# Side-chain substitutions in a minibinder against Cas6

The starting design is a 67-residue minibinder modelled against the CRISPR-associated endoribonuclease Cas6 from Bacillaceae.

Target sequence: MIRSQSEEFYQSFFVEREKETKRFSFAPYFPNIQIDGDLIVSESLNLTVTSSNMEMMIYLINGSQQKSEYHYKESIMKFTGMKMIKEKTIVQSQYWFKTLTPILVESKERKPLLFDDANFEEELNIISSKMMKSKYGRPLYQPIKILKHQMKKSVVKENLHQASGDLFFTGNTGRFMVEGDPRDLNIFYLEGIALRSNQGFGCIDVL

Starting binder: MRLFFDVDLRGWKLVDDDDEDAISFSAFGVIVIPALLLGAVSDDDDDADEKFEEIVEYVRRLYRSRR

Backbone model:
């Protein structure tokens, strides 16, 4: 089957061909949710994008400047502003992070795990080391330790597939203190942590 | 690098039980980023809009098939 140029491009960044995680994370935020009966809409979106891939980030800047308005049927998406966020320098082995999007960790049986679960840290380390191998050809430099946290359960409902009912992602939101190698922590800061970082989960910021 | 975008949305539905065109909250990020990358390399706004429409439809198919 011949794929379109757009599908190939999308797949190179967002569909993990051969199970490769890409080096970016993002967090959508809808500041003005409006409820009209059964309809939920927002007239605006704030999108945070983080990455260690400077070429990709420069393309995003240029794209927002060159073409600010995109049309899909009767819907319009218009970029009205862009700014660079000042980064923290990750040089210590312990940091408090906060979630911009929920952190997803699953057991080997694909059951969602919460920060308070006894096996959460172990499974986080397994997942993080596998993703580090995929992106950088190496495991974590040292194990991740969760020192403290104020995390709570967060359930994200997806309404995309009527035939199978609603899809639910159970994750963790709040703040947490982690110990690890600064090089690994910096990658989490720039590229996200745990599962589905290229799909709007695991985006974090330094407190 | 960390970038923050302000985006205006007109005519987009986030939740609607009866509308197949509704797009979930998480889907916007997976649509917006490729759109900007294609916009950066496209010479023609009409071609970029066509590619954007293909991306939106492709993401809707992926989300329907993935559950």

The binder's strand, Met1 to Arg10, pairs with two target strands through backbone hydrogen bonds. A loop leads to the first helix, which rests on aromatic and aliphatic target side chains, and the second helix passes over target His71 and Tyr72.

All structures and binding effects described here are computed, not measured. Each candidate is compared with the reference, the best design up to that point. Residues belong to the binder unless marked as the target's.

## F28Y and L36Q

With F28Y and L36Q, the candidate scores far below the starting design. Phe28 originally meets target Phe30 and Leu45, and Leu36 meets target Leu60, Ser64 and Phe79. The candidate cannot be placed reliably; burying polar groups in these greasy sites is a plausible cause.

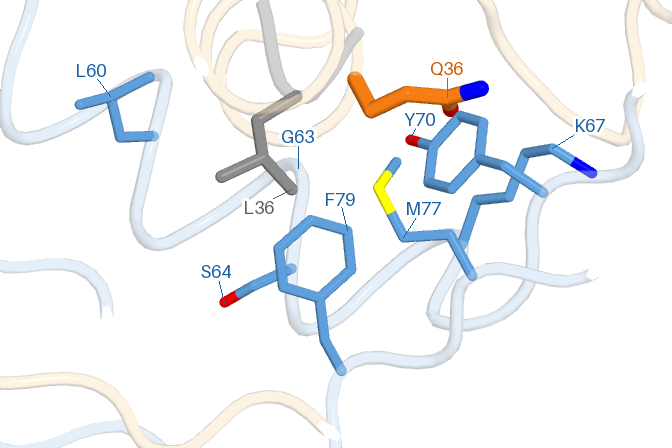
L36Q overlaid on the reference pose near target Leu60, Ser64 and Phe79, with the old side chain gray, the new orange and target residues blue. In every panel, a dashed line is a polar contact in that particular model; the text counts only contacts that most of the models share.

## R10I and I33V

R10I with I33V scores below the reference. Ile10 keeps the backbone bond to target Ile76. The shorter Val33 trades target Phe24, Phe26 and Val49 for target Leu47, and the binder shifts, suggesting an underfilled hydrophobic site.

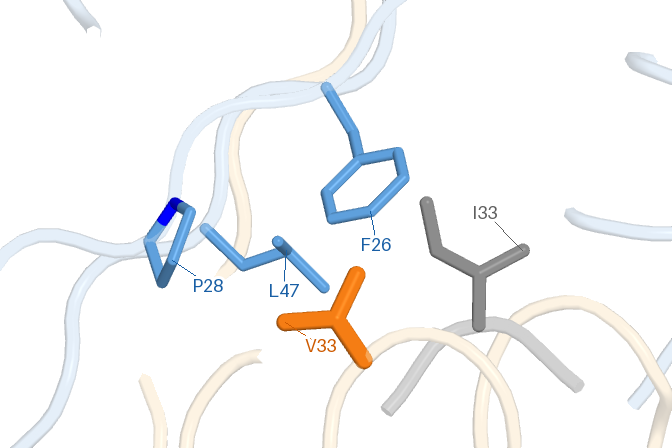
I33V near target Phe26, Pro28 and Leu47, with the old binder overlaid on the new pose.

## F25V, E54N and R60W

Together, F25V, E54N and R60W score below the reference. Val25 gives up the ring's packing against target Phe30 and Ile33. Trp60 replaces a hydrogen bond to target Tyr72 with contacts to target Glu158 and Leu160. Either loss could matter, while position 54 stays off the interface.

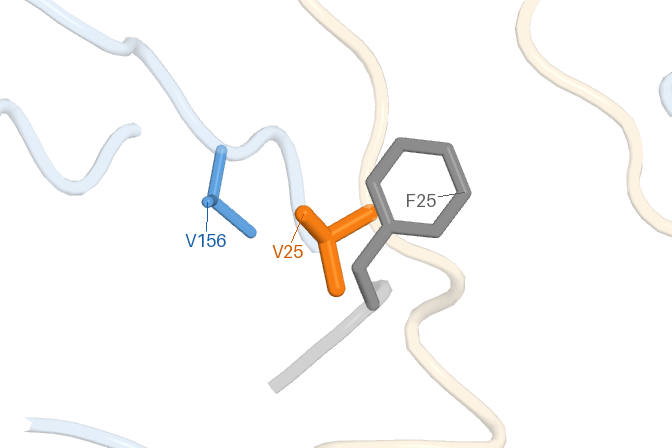
F25V near target Val156, with the old binder overlaid on the new pose.

## V32R, D49A and R67E

The candidate carrying V32R, D49A and R67E scores far below the reference. No dependable pose emerges. Val32 sits among target Leu47, Met77 and Phe79, where a long, charged arginine probably fits badly. D49A also removes a salt bridge to target Lys67, whereas Arg67 only grazes target His161.

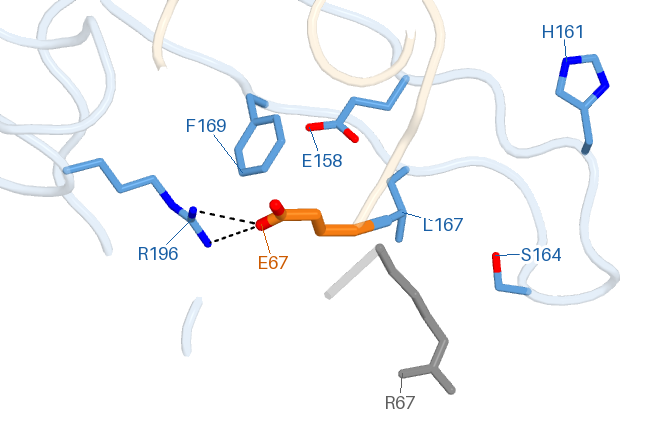
R67E with target Glu158, His161 and Arg196.

## R2H and G29F

Pairing R2H with G29F scores below the reference. His2 hydrogen-bonds to target Glu87 but loses arginine's salt bridge to target Asp205 and its bonds to the backbone of target Tyr189 and Ile204, presumably for lack of reach. Phe29 adds bulk against target Phe30, and the pose moves.

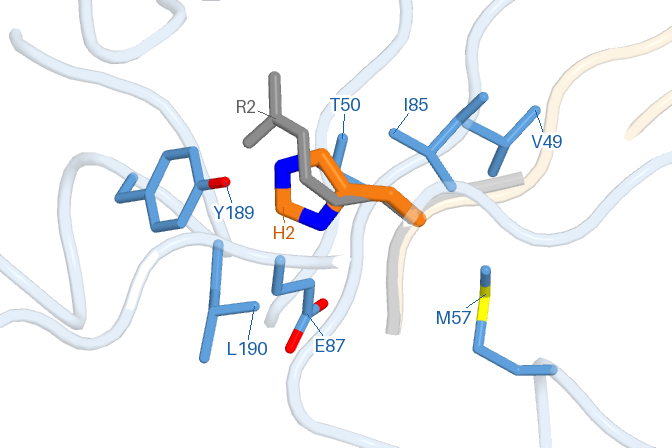
R2H among target Thr50, Ile85, Glu87 and Tyr189.

## F25P and Y58D

F25P and Y58D yield a candidate that scores below the reference. Pro25, in the first helix, retains target Phe30 but loses target Ile33. The binder shifts, and Ser24 and Ser26 release target Glu158. Position 58 makes no lasting contact, so proline is the likelier cause.

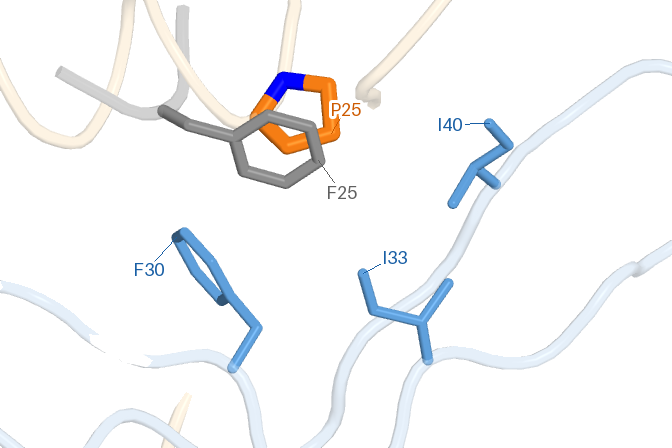
F25P beside target Phe30, Ile33 and Ile40.

## L3F and R10I

Combined, L3F and R10I score below the reference. Both keep their backbone pairing, and Phe3 adds target Met82 and Lys83 to leucine's contacts. However, the binder moves and Met1 loses target Met84, so the ring may crowd a site that leucine already fills.

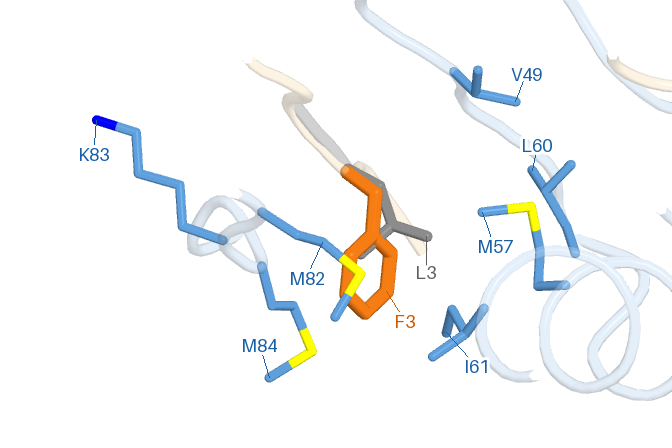
L3F among target Met57, Ile61, Met82 and Met84.

## F4Y, S26P and Y58K

The candidate with F4Y, S26P and Y58K scores above the reference and replaces it. Tyr4 preserves the ring's packing on target Asn46, Lys83 and Ile85 and adds a hydrogen bond to that asparagine. Pro26 forfeits a hydrogen bond to target Glu158 but may steady the start of the helix. Lys58 has no persistent partner. The new hydroxyl is an appealing explanation, though its effect is not isolated.

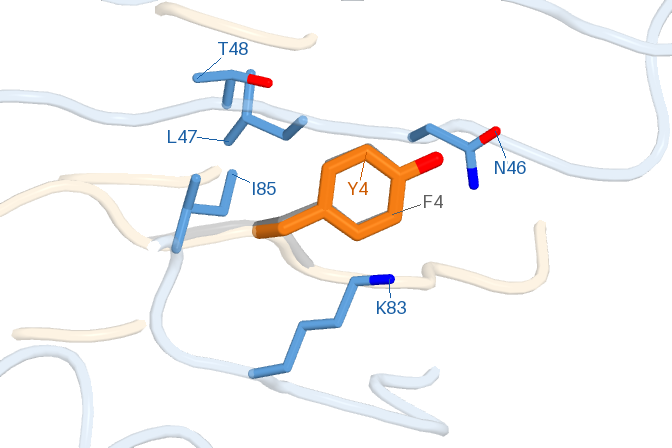
F4Y beside target Asn46, Lys83 and Ile85.

## R10K and L37M

R10K with L37M scores about level with the reference, which is retained. Lys10 holds target Ile76 as arginine does. Flexible Met37 keeps target Phe13, Phe14, Tyr59 and Leu60 and adds target Phe9 and Met56, without evident net benefit.

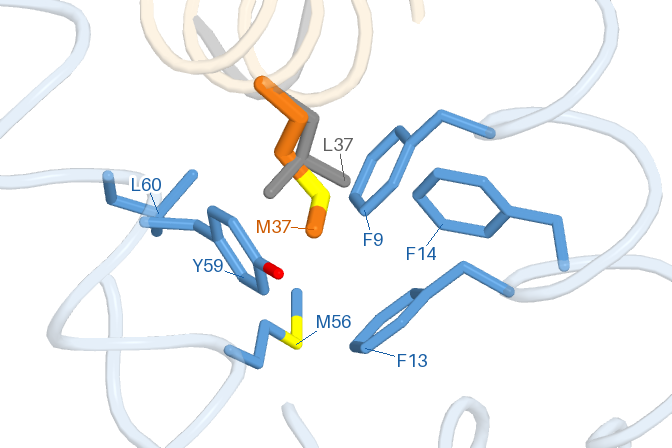
L37M among target Phe9, Phe13, Phe14, Met56, Tyr59 and Leu60.

## V30R, V32A and R66L

With V30R, V32A and R66L, the design scores far below the reference. Its placement is too uncertain to interpret. Arg30 would bring charge to where valine meets target Phe26, and Ala32 shrinks the side chain facing target Leu47 and Phe79. Arg66 has no stable contact to lose, so suspicion falls on the first helix.

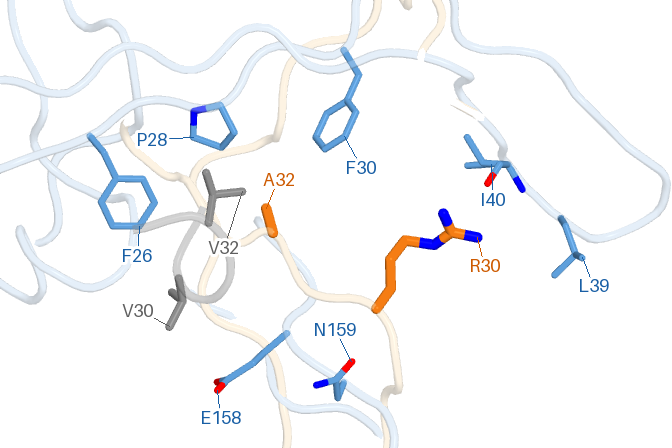
V30R and V32A overlaid on the reference pose, with target Phe26, Pro28 and Phe30.

## V15F, V59T and R66L

V15F, V59T and R66L jointly score below the reference. Each gains packing: Phe15 on target Ile40, Lys157 and Asn159, Thr59 on target Phe14, and Leu66 on target Arg196. Losses elsewhere may outweigh this, as Leu37 leaves target Phe14 and Lys51 loses its salt bridge to target Glu7.

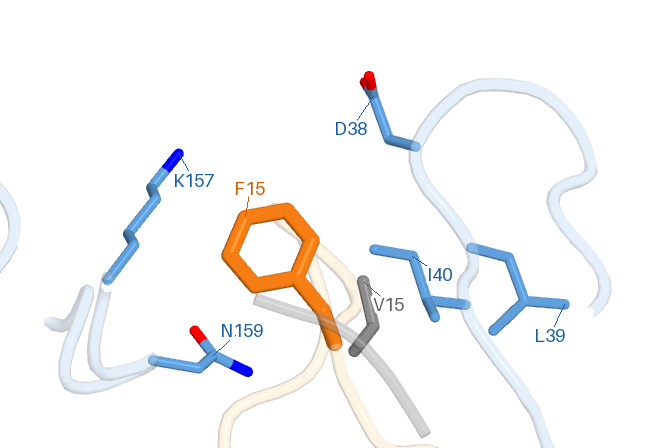
V15F near target Ile40, Lys157 and Asn159.

## V32A, L37M and D49Q

The combination of V32A, L37M and D49Q scores above the reference, and all three are carried forward. Ala32 keeps target Phe79 and exchanges target Leu47 for target Met77. Met37 swaps target Phe14 for target Phe9. Gln49 still bonds to the backbone of target His71 but forms no salt bridge to target Lys67.

These exchanges do not clearly explain the gain. They do show that Ala32 can be accommodated, pointing to V30R as the main problem in the earlier candidate.

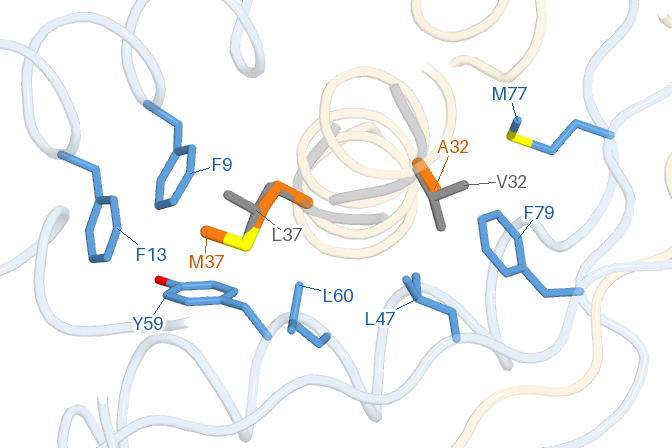
L37M and V32A with target Phe9, Tyr59, Leu60, Met77 and Phe79.

## R10K and W12F

R10K plus W12F scores below the new reference. Lys10 again preserves arginine's contacts. In the loop, Phe12 lacks the indole NH that bonds to the backbone of target Ile76, and it also loses target Tyr72. Since R10K appeared harmless earlier, W12F is the likelier cause.

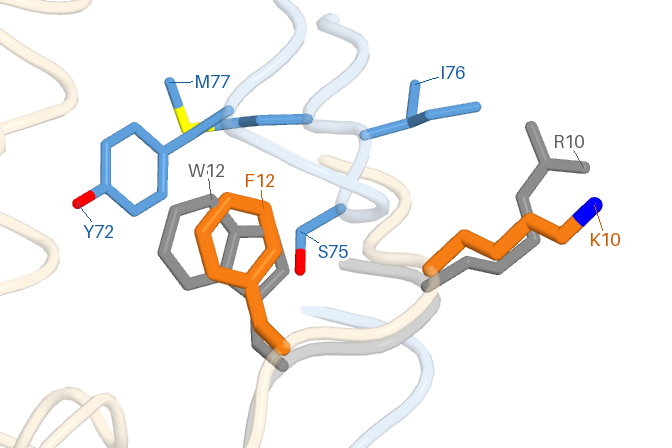
W12F and R10K beside target Tyr72, Ser75, Ile76 and Met77.

## W12F, V41E and Q49D

A candidate bearing W12F, V41E and Q49D scores below the reference. Phe12 reaches target Tyr72 this time but still lacks the indole's hydrogen bond. Glu41 trades packing on target Phe9 and Tyr59 for hydrogen bonds around target Ser4 and Ser6. Asp49 restores the salt bridge to target Lys67 without rescuing the combination.

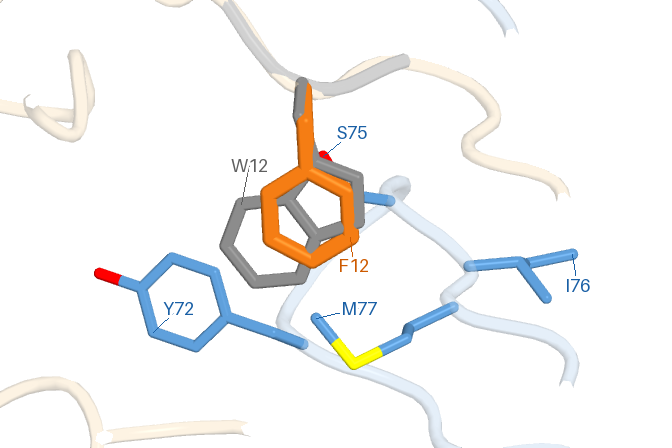
W12F against target Tyr72, Ser75, Ile76 and Met77.

## L9R, E20D and R66A

Introducing L9R, E20D and R66A gives a design that scores below the reference. Arg9 maintains strand pairing but loses leucine's packing on target Phe30 and Met77, a nonpolar site that probably disfavors charge. Position 20 remains marginal, and Ala66 removes a positive charge near target Arg196.

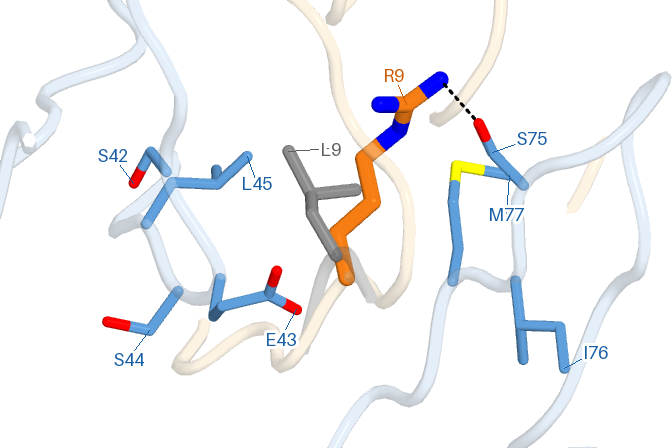
L9R near target Glu43, Leu45 and Met77.

## M1Y and L36H

M1Y with L36H scores far below the reference. Tyr1 loses the backbone bond to target Ser51 and packing on target Met54 and Met57. His36 keeps leucine's neighbors and bonds to the backbone of target Leu60, yet burying its polar ring may be costly. Either substitution could dominate.

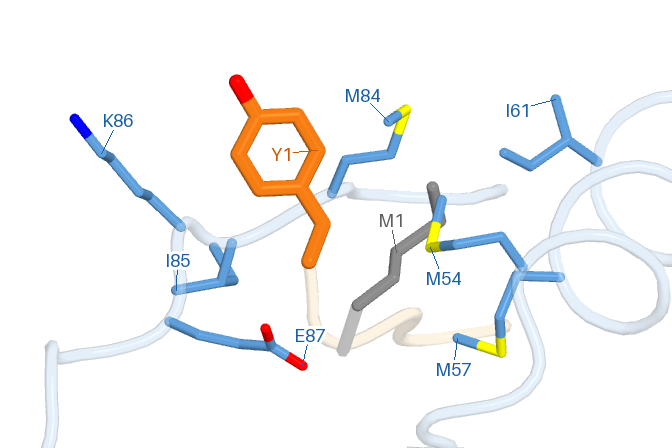
M1Y with target Met54, Met57, Met84 and Lys86.

## M1N, L3T and I33Y

The set M1N, L3T and I33Y scores below the reference. Asn1 and Tyr33 keep their predecessors' partners, while Thr3 loses target Met57 and Met84, and neighboring Tyr4 loses target Asn46. All three put polar groups against hydrophobic surface, which may explain the decline.

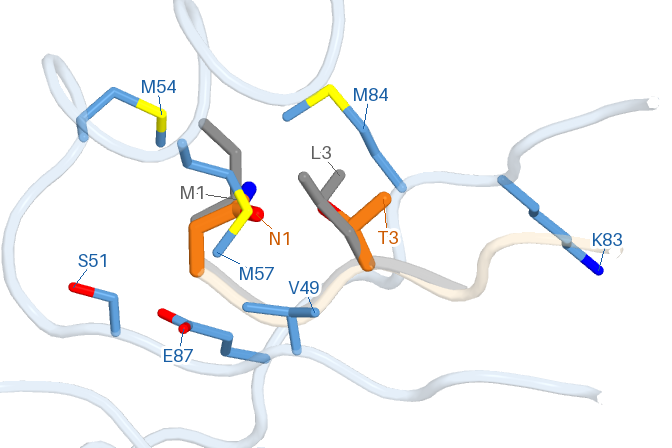
M1N and L3T near target Val49, Met54, Met57 and Met84.

## P34N and D43G

With P34N and D43G, the candidate scores above the reference and takes its place. Pro34 has no regular partner in the outgoing reference, whereas Asn34 hydrogen-bonds to target Tyr10. Removing a mid-helix proline may also relieve strain. Gly43 gives up a glancing contact with target Gln5 and may ease the turn between helices. Their contributions cannot be separated.

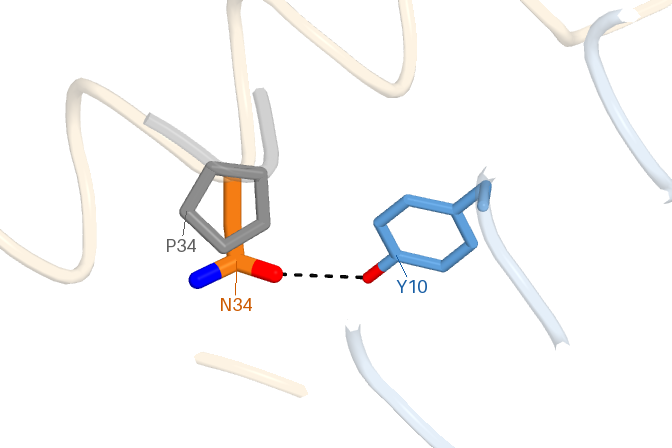
P34N beside target Tyr10.

## The resulting design

This last candidate is the best overall and scores far above the start, with a confidently predicted interface. It carries F4Y, S26P, V32A, P34N, L37M, D43G, D49Q and Y58K.

Final binder: MRLYFDVDLRGWKLVDDDDEDAISFPAFGVIAINALMLGAVSGDDDDAQEKFEEIVEKVRRLYRSRR

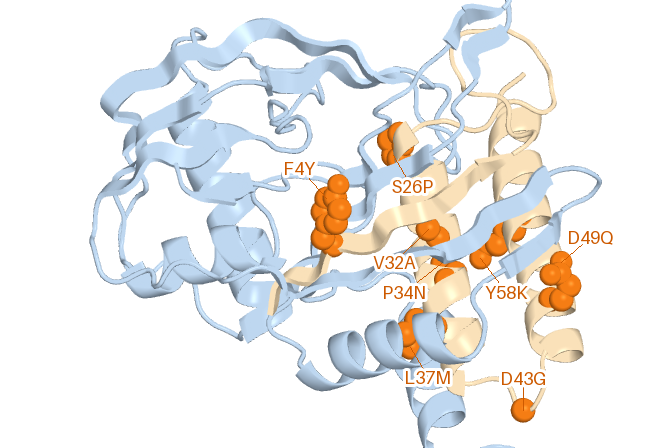
The whole final complex, with the target pale blue, the binder pale orange and side chains that differ from the start as orange spheres.

## What Cas6 asks of a binder

The predictions favor a paired strand with hydrophobic Met1, Leu3 and Leu9, a long, hydrogen-bonding Arg2, and Tyr4 reaching target Asn46. In the loop they prefer Trp12, which both packs and donates a hydrogen bond.

In the first helix they favor aromatic Phe25 and Phe28, aliphatic Val30, Ile33 and Leu36, a small nonpolar residue at 32, and leucine or methionine at 37. Polar side chains fit where they find a partner, as Asn34 and Gln49 do.

Because the substitutions come in groups, these preferences are inferences. The clearest thing to avoid is added charge or polarity on the first helix's hydrophobic face, at positions 30, 32 or 36, a feature of every steep drop. Extra peripheral contacts alone do not ensure stronger predicted binding.